# Nanobody variants against an EthD domain-containing protein

The target was an EthD domain-containing protein from Alphaproteobacteria.

Target sequence: MTVTLITLLKRREGMSKADFIRYYEETHRLIGEQVLAGHATRYVRRFLHPADGTEQHEDADVVTEIDFPDQAACDACLTALADPATAAMIAADEENLFDRNRIRMFTVEEHQSALPPLPR

Starting nanobody, numbered sequentially along the chain: QVQLQESGGGLVQPGGSLRLSCAASGFTVSDYSMSWVRQAPGEGREWVSTIFGSSGSTYYADSVKGRFTIARDNVKNTLYLLMDSLKSDDTAVYYCARSDNSFFAYSYWGQGTQVTVSS

Backbone model:
């Protein structure tokens, strides 16, 4: 059974959203790809833009999704991330990018509907 | 200053029970996801369990699921690991860690407490 981990993150103080997306995709994403390789099947960053154009203080800036094929793959990934050098490297990079007091992490209980095919 | 101090380890017989504690200072334990990670002699570290700060939802490695329970006491600012049905394979140094990055990795660690399961 697929295991999905969701994280909501906020950019650090003093960082524009454009700079946040640039750093995330040019630097932090590459770290993510390296540490998730061999474990995760999907790593997605969804940068959020308020649909009404109005930013609220409580808004996250990004939702990330990491998918694993099963619990064993997830366990192995969490074990690999427990390496002290790996953990320190990730933490140092995240201080450049996130408000660390605003990281929220979730497991997922997923329910899916079957919808009719789209018209042609 | 963030500090984590584990305690409650010891020698137990197979099938026994033990409760580990992790006293946290410098932050509120319920504001962060917290994890237990263990290291057997001569081995790398192995993730055991996580409790998510915002939801309080719990997550366990398959090797301990159904036997271990992660919990927290927000009044004492303390994380717990309740271990039941202990096996020799559970012998390890147990660390608590604050899990506060985008990959569920660990930014702060305690010094560890030894658990030994032997007859």
């Amino acid at each position: 059974m697929t295991v999905t981990l969701i994280t909501l993150l906020k950019r650090r103080e003093g960082m524009s959203k454009a700079d946040f997306i640039r750093y995330y995709e040019e630097t932090h994403r590459l770290i993510g790809e390296q540490v998730l390789a061999g474990h995760a099947t999907r790593y997605v960053r969804r940068f959020l833009h308020p649909a009404d154009g109005t930013e609220q203080h409580e808004d996250a800036d990004v939702v990330t999704e990491i998918d694993f094929p099963d619990q064993a793959a997830c366990d192995a990934c969490l074990t690999a991330l427990a390496d002290p050098a790996t953990a320190a490297m990730i933490a140092a990079d995240e201080e450049n990018l996130f408000d660390r007091n605003r990281i929220r992490m979730f497991t997922v209980e997923e329910h899916q509907s079957a919808l009719p095919p789209l018209p042609r | 200053q963030v500090q984590l101090q584990e305690s409650g380890g010891g020698l137990v017989q197979p099938g026994g029970s033990l409760r580990l504690s992790c006293a946290a200072s410098g932050f509120t334990v319920s504001d962060y996801s917290m994890s237990w990670v263990r290291q057997a002699p001569g081995e790398g570290r192995e993730w055991v369990s996580t409790i998510f700060g915002s939801s309080g939802s719990t997550y366990y490695a398959d090797s301990v699921k159904g036997r271990f329970t992660i919990a927290r006491d927000n009044v004492k600012n303390t994380l717990y690991l309740l271990m039941d049905s202990l096996k020799s394979d559970d012998t390890a140094v147990y660390y608590c860690a604050r899990s506060d990055n985008s990959f569920f990795a660990y930014s702060y660690w305690g010094q560890g407490t030894q658990v030994t399961v032997s007859s």

All structures were computer models, and the effects on binding were predicted from those models rather than measured.

## Aromatic side chains of CDR2 and CDR3

The variant F52L/F103V/F104M was predicted to destabilize the complex relative to the starting design. In CDR2, F52 had rested on target strand residues M105 and T107. In CDR3, F104 had also touched target M105, while F103 filled a pocket lined by target H28, G32, V35, L36, Y43, L81 and I90. Removing three rings probably cost nonpolar packing, but the variant could not be placed reliably, so its contacts were unknown.

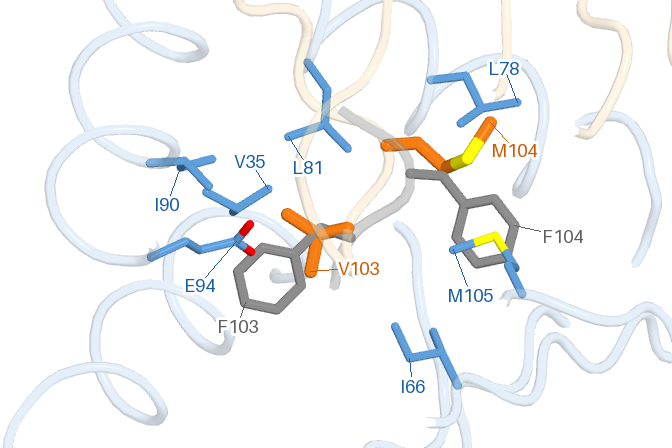
F103V and F104M near target V35, I66, L81, I90 and M105, with old side chains in gray, new ones in orange and target residues in blue. In every panel, a dashed line is a polar contact in that particular model; the text follows the consensus of the predictions, so the two can differ.

F52L alone also lowered the predicted stability of the complex. Leucine is hydrophobic but lacks the flat face that phenylalanine had laid against target M105 and T107. No dependable binding geometry emerged, so a need for a broad ring here was only an inference.

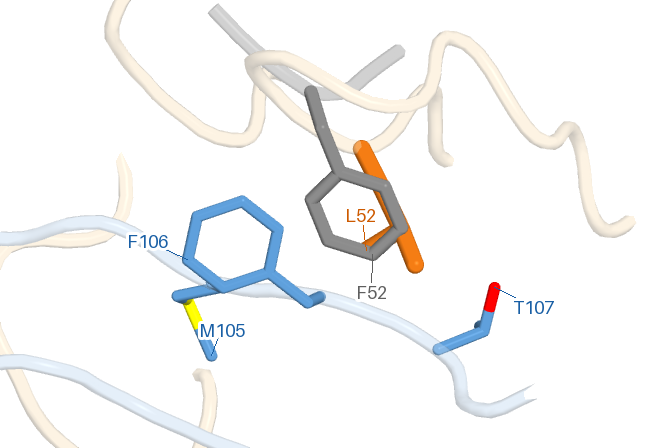
F52L beside target M105, F106 and T107.

## The pocket and its polar rim

A less stable complex was predicted for S33R/D100N/S107D. S33 in CDR1 had only grazed target M105, whereas two CDR3 residues engaged target R100, D100 through a salt bridge and S107 through a hydrogen bond. Moving the negative charge and adding a bulky arginine may have upset this arrangement, though the model was too uncertain to show how.

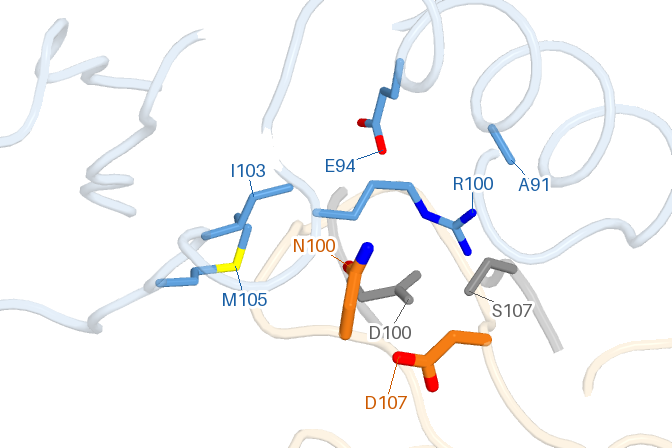
D100N and S107D near target E94, R100, I103 and M105.

F103N was computed to destabilize the complex. The original ring had sat among target V35, L36, Y43, L81 and I90, where a small amide would fill less space and be costly to strip of water. The position of the asparagine itself remained unresolved.

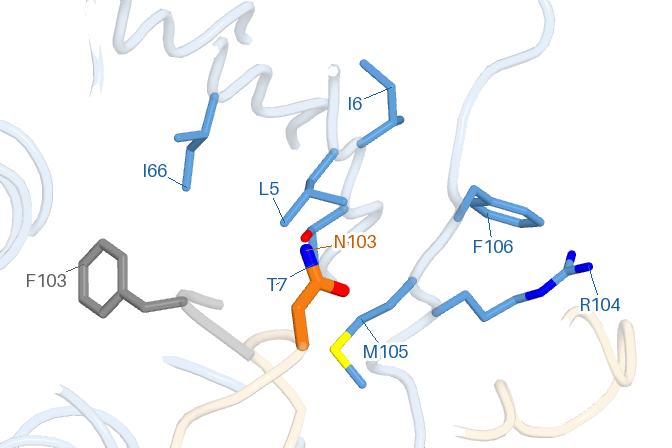
F103N, overlaid on the earlier design's pose, with target L5, T7, I66 and M105.

With F103I, predicted stability again fell below that of the starting design. Isoleucine kept the nonpolar character, but its short, branched shape may not span the pocket from target H28 to L81 as the ring had. Although no trustworthy structure was obtained, the result suggested that hydrophobicity alone was insufficient.

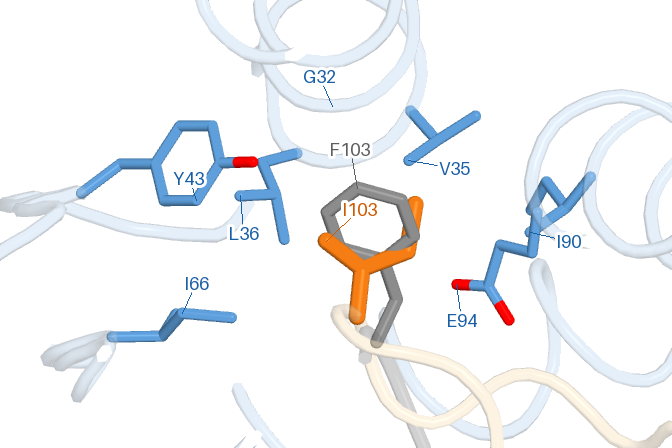
F103I with target G32, V35, L36, Y43 and I90.

The change D100E was predicted to be destabilizing. Glutamate retained the charge that had paired with target R100 but carried it one methylene farther out. That may have disturbed the pairing or the shape of CDR3, and the uncertain model could not distinguish the two.

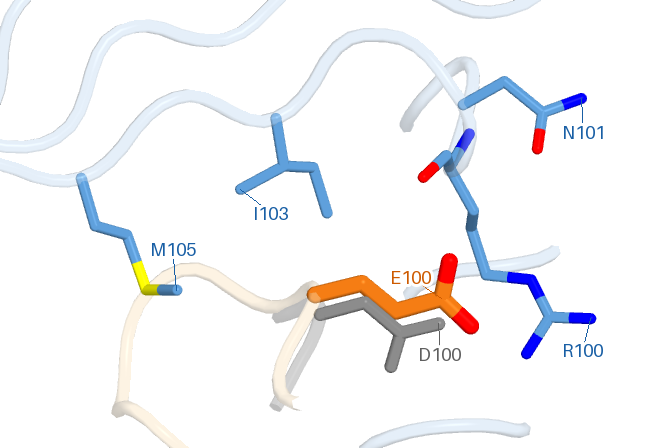
D100E near target R100, N101, I103 and M105.

## CDR2 against the target's strands

S54F made the modelled complex less stable. This CDR2 serine had made only glancing contact with target R104 and F106, so lost contacts did not explain the result. The ring may have lacked room, but its placement was unreliable.

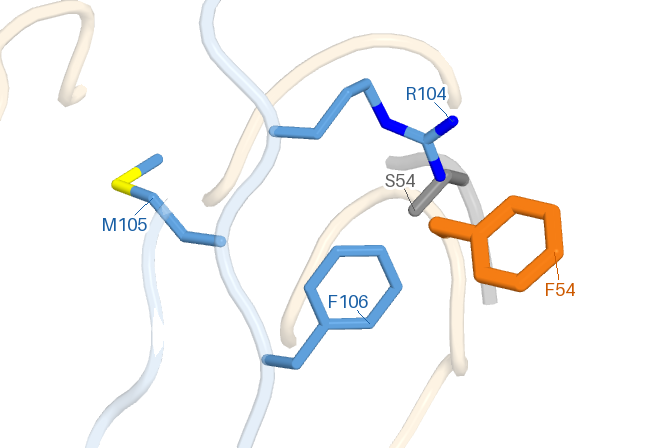
S54F beside target R104, M105 and F106.

F52W was predicted to stabilize the complex, and this variant became the current lead. Tryptophan kept the packing on target M105 and T107 and extended it to target L5. Elsewhere, binder F103 gained contact with target I31, while binder D100 lost its salt bridge to target R100. Taken with the leucine result, this suggested that the strand surface suited a larger aromatic face, and that the salt bridge was dispensable in this setting.

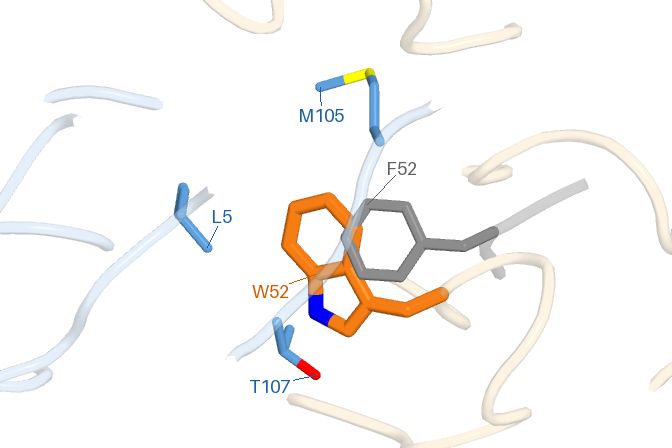
F52W with target L5, M105 and T107.

## CDR3 between the helices and strands

Added to the current lead, S102A/F104W/S107N was predicted to destabilize the complex greatly. Binder S102 had packed against target L9 and F98 and formed hydrogen bonds to target H28 and E94, with a further backbone bond to the latter. Binder F104 had lain against target L5, I66 and M105, while S107 now only brushed target R100. Loss of the serine hydroxyl or crowding by tryptophan could have contributed, but no reliable structure showed either.

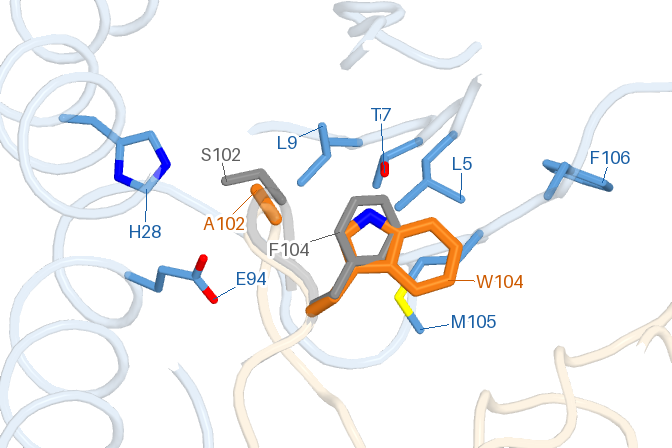
S102A and F104W with target L5, T7, L9, H28, E94 and M105.

On its own, F104W also caused a large drop in predicted stability. With the rest of the loop unchanged, the indole may have been too big for the space that phenylalanine occupied beside target L5, I66 and M105. Its new contacts could not be established.

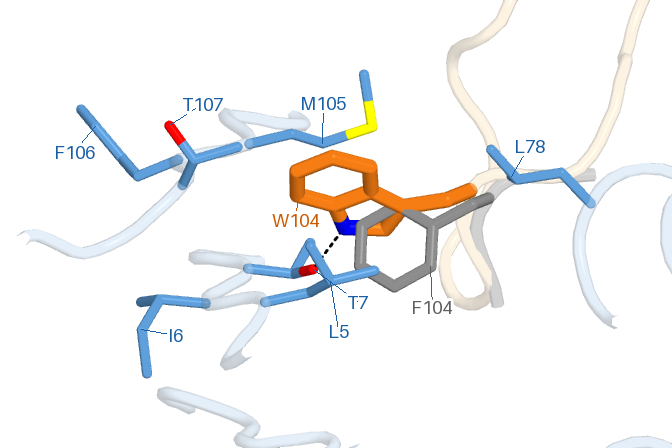
F104W near target L5, T7, M105, F106 and T107.

Y32R/D100E/F103Y was expected to give a less stable complex than the current lead. Y32 in CDR1 had been in marginal contact with target R100, N101 and I103, as had binder D100 with target I103 and M105. The changes put a positive charge near target R100, lengthened the acid and added a hydroxyl to the ring in the pocket. Their effects could not be separated, and the binding mode was uncertain.

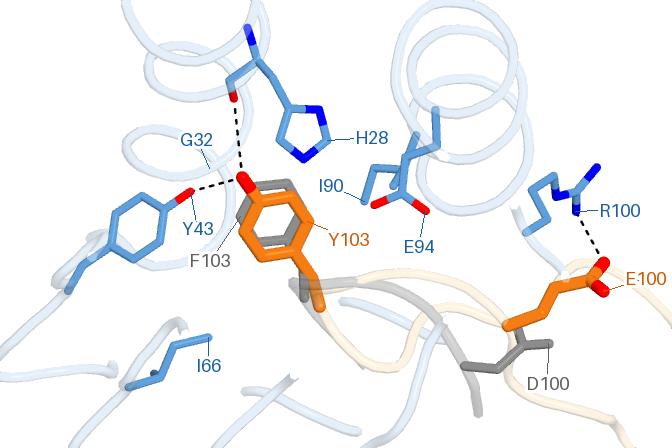
F103Y and D100E with target H28, Y43, I90, E94 and R100.

Strong destabilization was predicted for F103K. The phenylalanine had been surrounded by target residues including I31, V35, Y43, L81 and I90, and this lining offered no acidic partner for a buried lysine. The variant had no well-defined placement, but its outcome fitted a preference for a nonpolar ring.

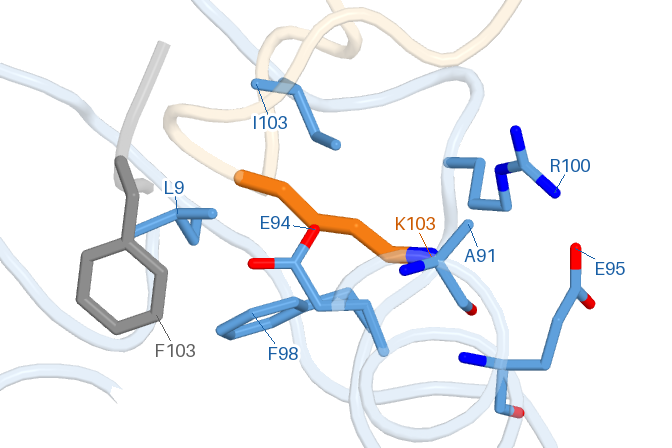
F103K, overlaid on the earlier design's pose, with target L9, E94, E95, F98 and R100.

N101R sharply reduced the computed stability of the complex. The binder's asparagine had fitted against I90 and E94 on a target helix. Arginine could in principle pair with that glutamate, but no credible model supported such a bridge, and the long side chain may not have fitted.

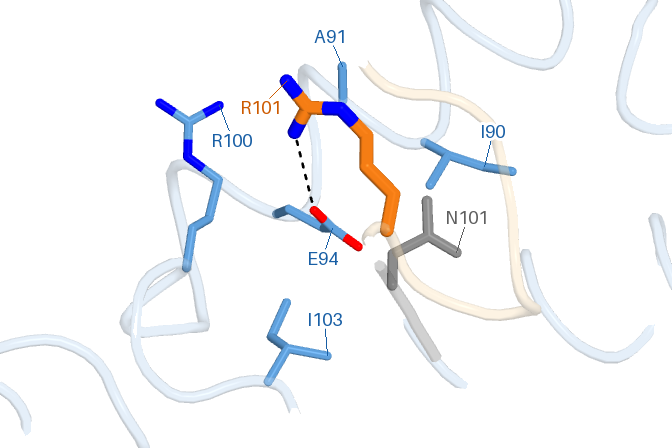
N101R near target I90, A91, E94 and R100.

The complex was predicted to be far less stable with F103Y/Y106D/S107K. Besides adding a hydroxyl in the pocket, this variant replaced the CDR3 tyrosine that had covered target L81 and A82 with a short acid, and introduced lysine near target R100. Each change was a plausible liability, but the unreliable structure singled out none.

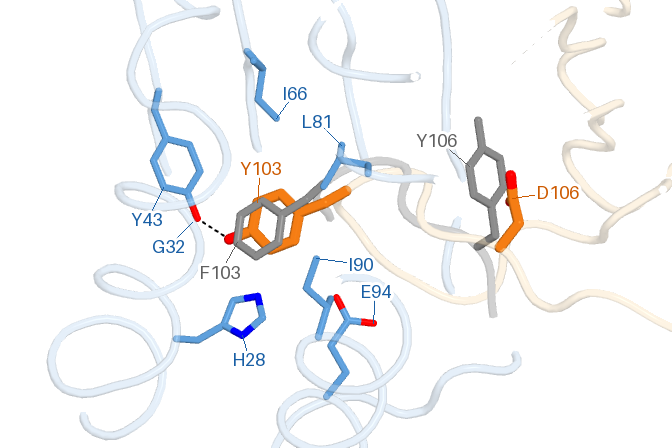
F103Y and Y106D with target H28, G32, Y43, L81 and I90.

S107K alone was enough to destabilize the modelled complex severely. The serine had scarcely reached target R100, so there was little contact to lose. Repulsion between lysine and that arginine was a possible cause, although the new geometry was undetermined.

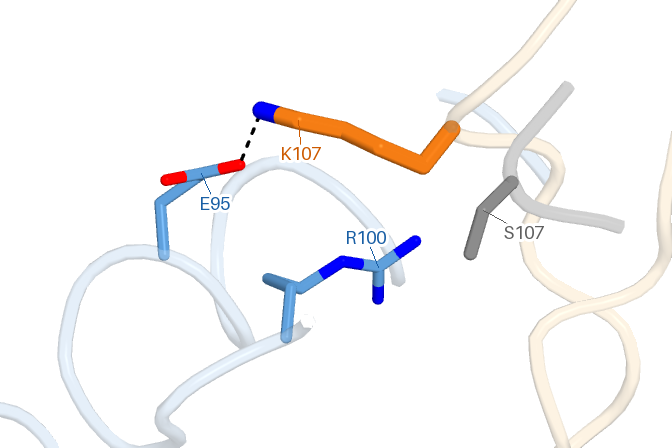
S107K near target E95 and R100.

For A105I, the prediction was a large loss of stability. The methyl group of this CDR3 alanine had sat against L81 on a target helix. A β-branched side chain may have crowded the helix or strained the loop, though no dependable model confirmed this.

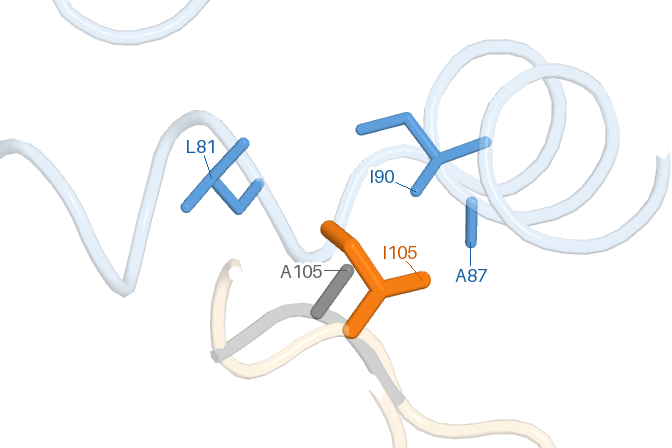
A105I beside target L81, A87 and I90.

W52T/S102Y/Y106L was predicted to be strongly destabilizing. It removed the indole from target L5, M105 and T107 and the tyrosine ring from target L81 and A82. It also put a bulky ring where serine had hydrogen-bonded to target H28 and E94. Lost packing and crowding may both have mattered, but the variant could not be positioned with confidence.

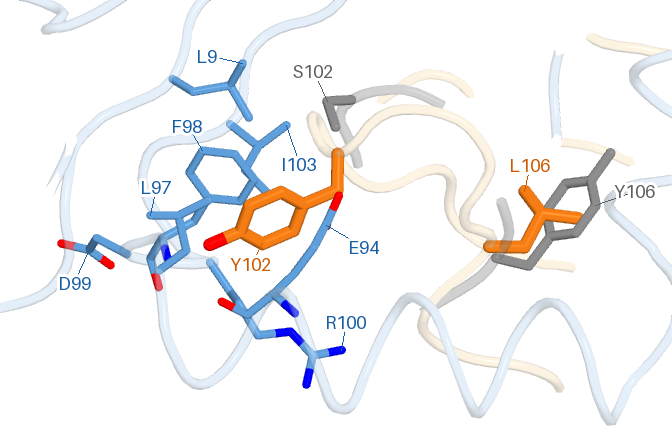
S102Y and Y106L, overlaid on the earlier design's pose, with target L9, E94, F98 and R100.

S102A/F104W/A105G was predicted to stabilize the complex greatly, and these changes joined F52W in the current lead. A102 gave up the serine's side-chain hydrogen bonds and its contact with target L9, but kept the backbone bond to target E94 and the packing on target F98. W104 left target I66, stayed on target L5 and M105, spread onto target F106 and T107, and formed a hydrogen bond to target T7. G105 hardly touched target L81. Nearby, binder Y106 gained packing on target L78 and a hydrogen bond to its backbone, while binder N101 lost contact with target E94.

F104W had been highly unfavorable both alone and with S102A/S107N, each time with alanine at binder position 105. Glycine may have supplied the room or backbone freedom needed to seat the indole. A105G was never tried alone, however, so the gain belonged to the combination.

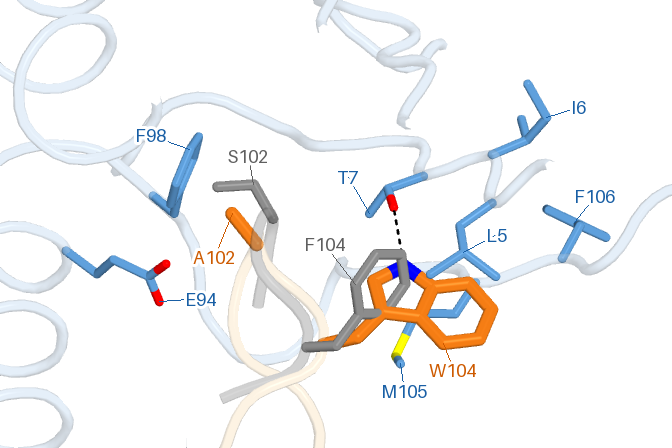
F104W and S102A with target L5, T7, E94, F98, M105 and F106.

Against this new lead, S99V brought a large predicted destabilization. Valine packed on target M105, which the CDR3 serine had only skimmed, but binder Y106 lost its hydrogen bond to the backbone of target L78 and its packing on target L78 and L81. The branched side chain may have shifted the loop, gaining a local contact at the expense of more useful ones farther along.

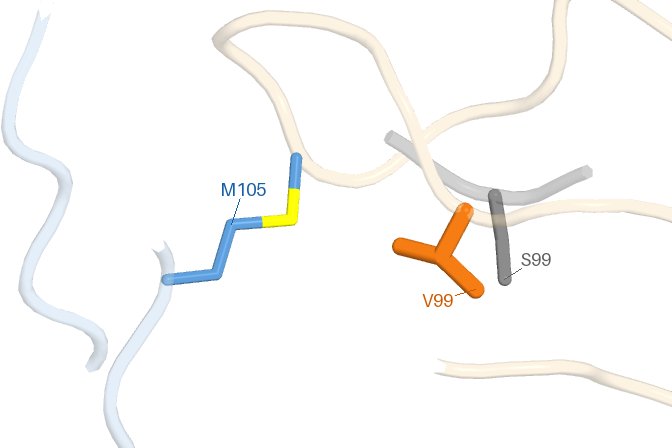
S99V beside target M105.

## The whole interface

The best design carried F52W/S102A/F104W/A105G. It was predicted to form a far more stable complex than the starting nanobody, and its interface was modelled with confidence.

Final sequence: QVQLQESGGGLVQPGGSLRLSCAASGFTVSDYSMSWVRQAPGEGREWVSTIWGSSGSTYYADSVKGRFTIARDNVKNTLYLLMDSLKSDDTAVYYCARSDNAFWGYSYWGQGTQVTVSS

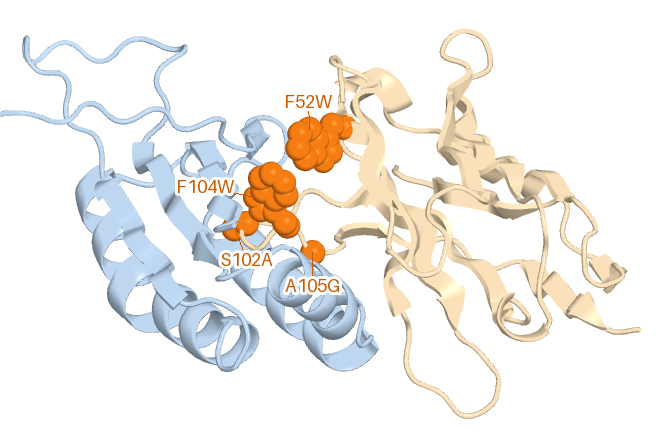
The whole final complex, with the target in pale blue, the binder in pale orange and the side chains that differ from the start as orange spheres.

Against this target, the predictions favored an interface carried by aromatic side chains. Binder position 103 did best with phenylalanine, in the pocket formed by target H28, I31, G32, V35, Y43, L81 and I90. Tryptophan was preferred at 52, where it finally rested on target T107. At 104, tryptophan covered the target's strands and bonded to target T7, but was favored only alongside the small A102 and G105. Binder Y106 combined packing and a hydrogen bond along the target helix bearing L78, L81 and A82. Framework residues V37, R45, W47 and W109, with Y59 of CDR2, added contacts between target Q71 and P84, though none was varied.

The predictions disfavored aliphatic, polar or charged replacements for binder F103, leucine at 52, larger side chains at 54, 99, 100 and 105, and long, positively charged ones at 101 and 107. They favored treating CDR3 as a unit, pairing its large rings with small neighbors and preserving the contacts of Y106.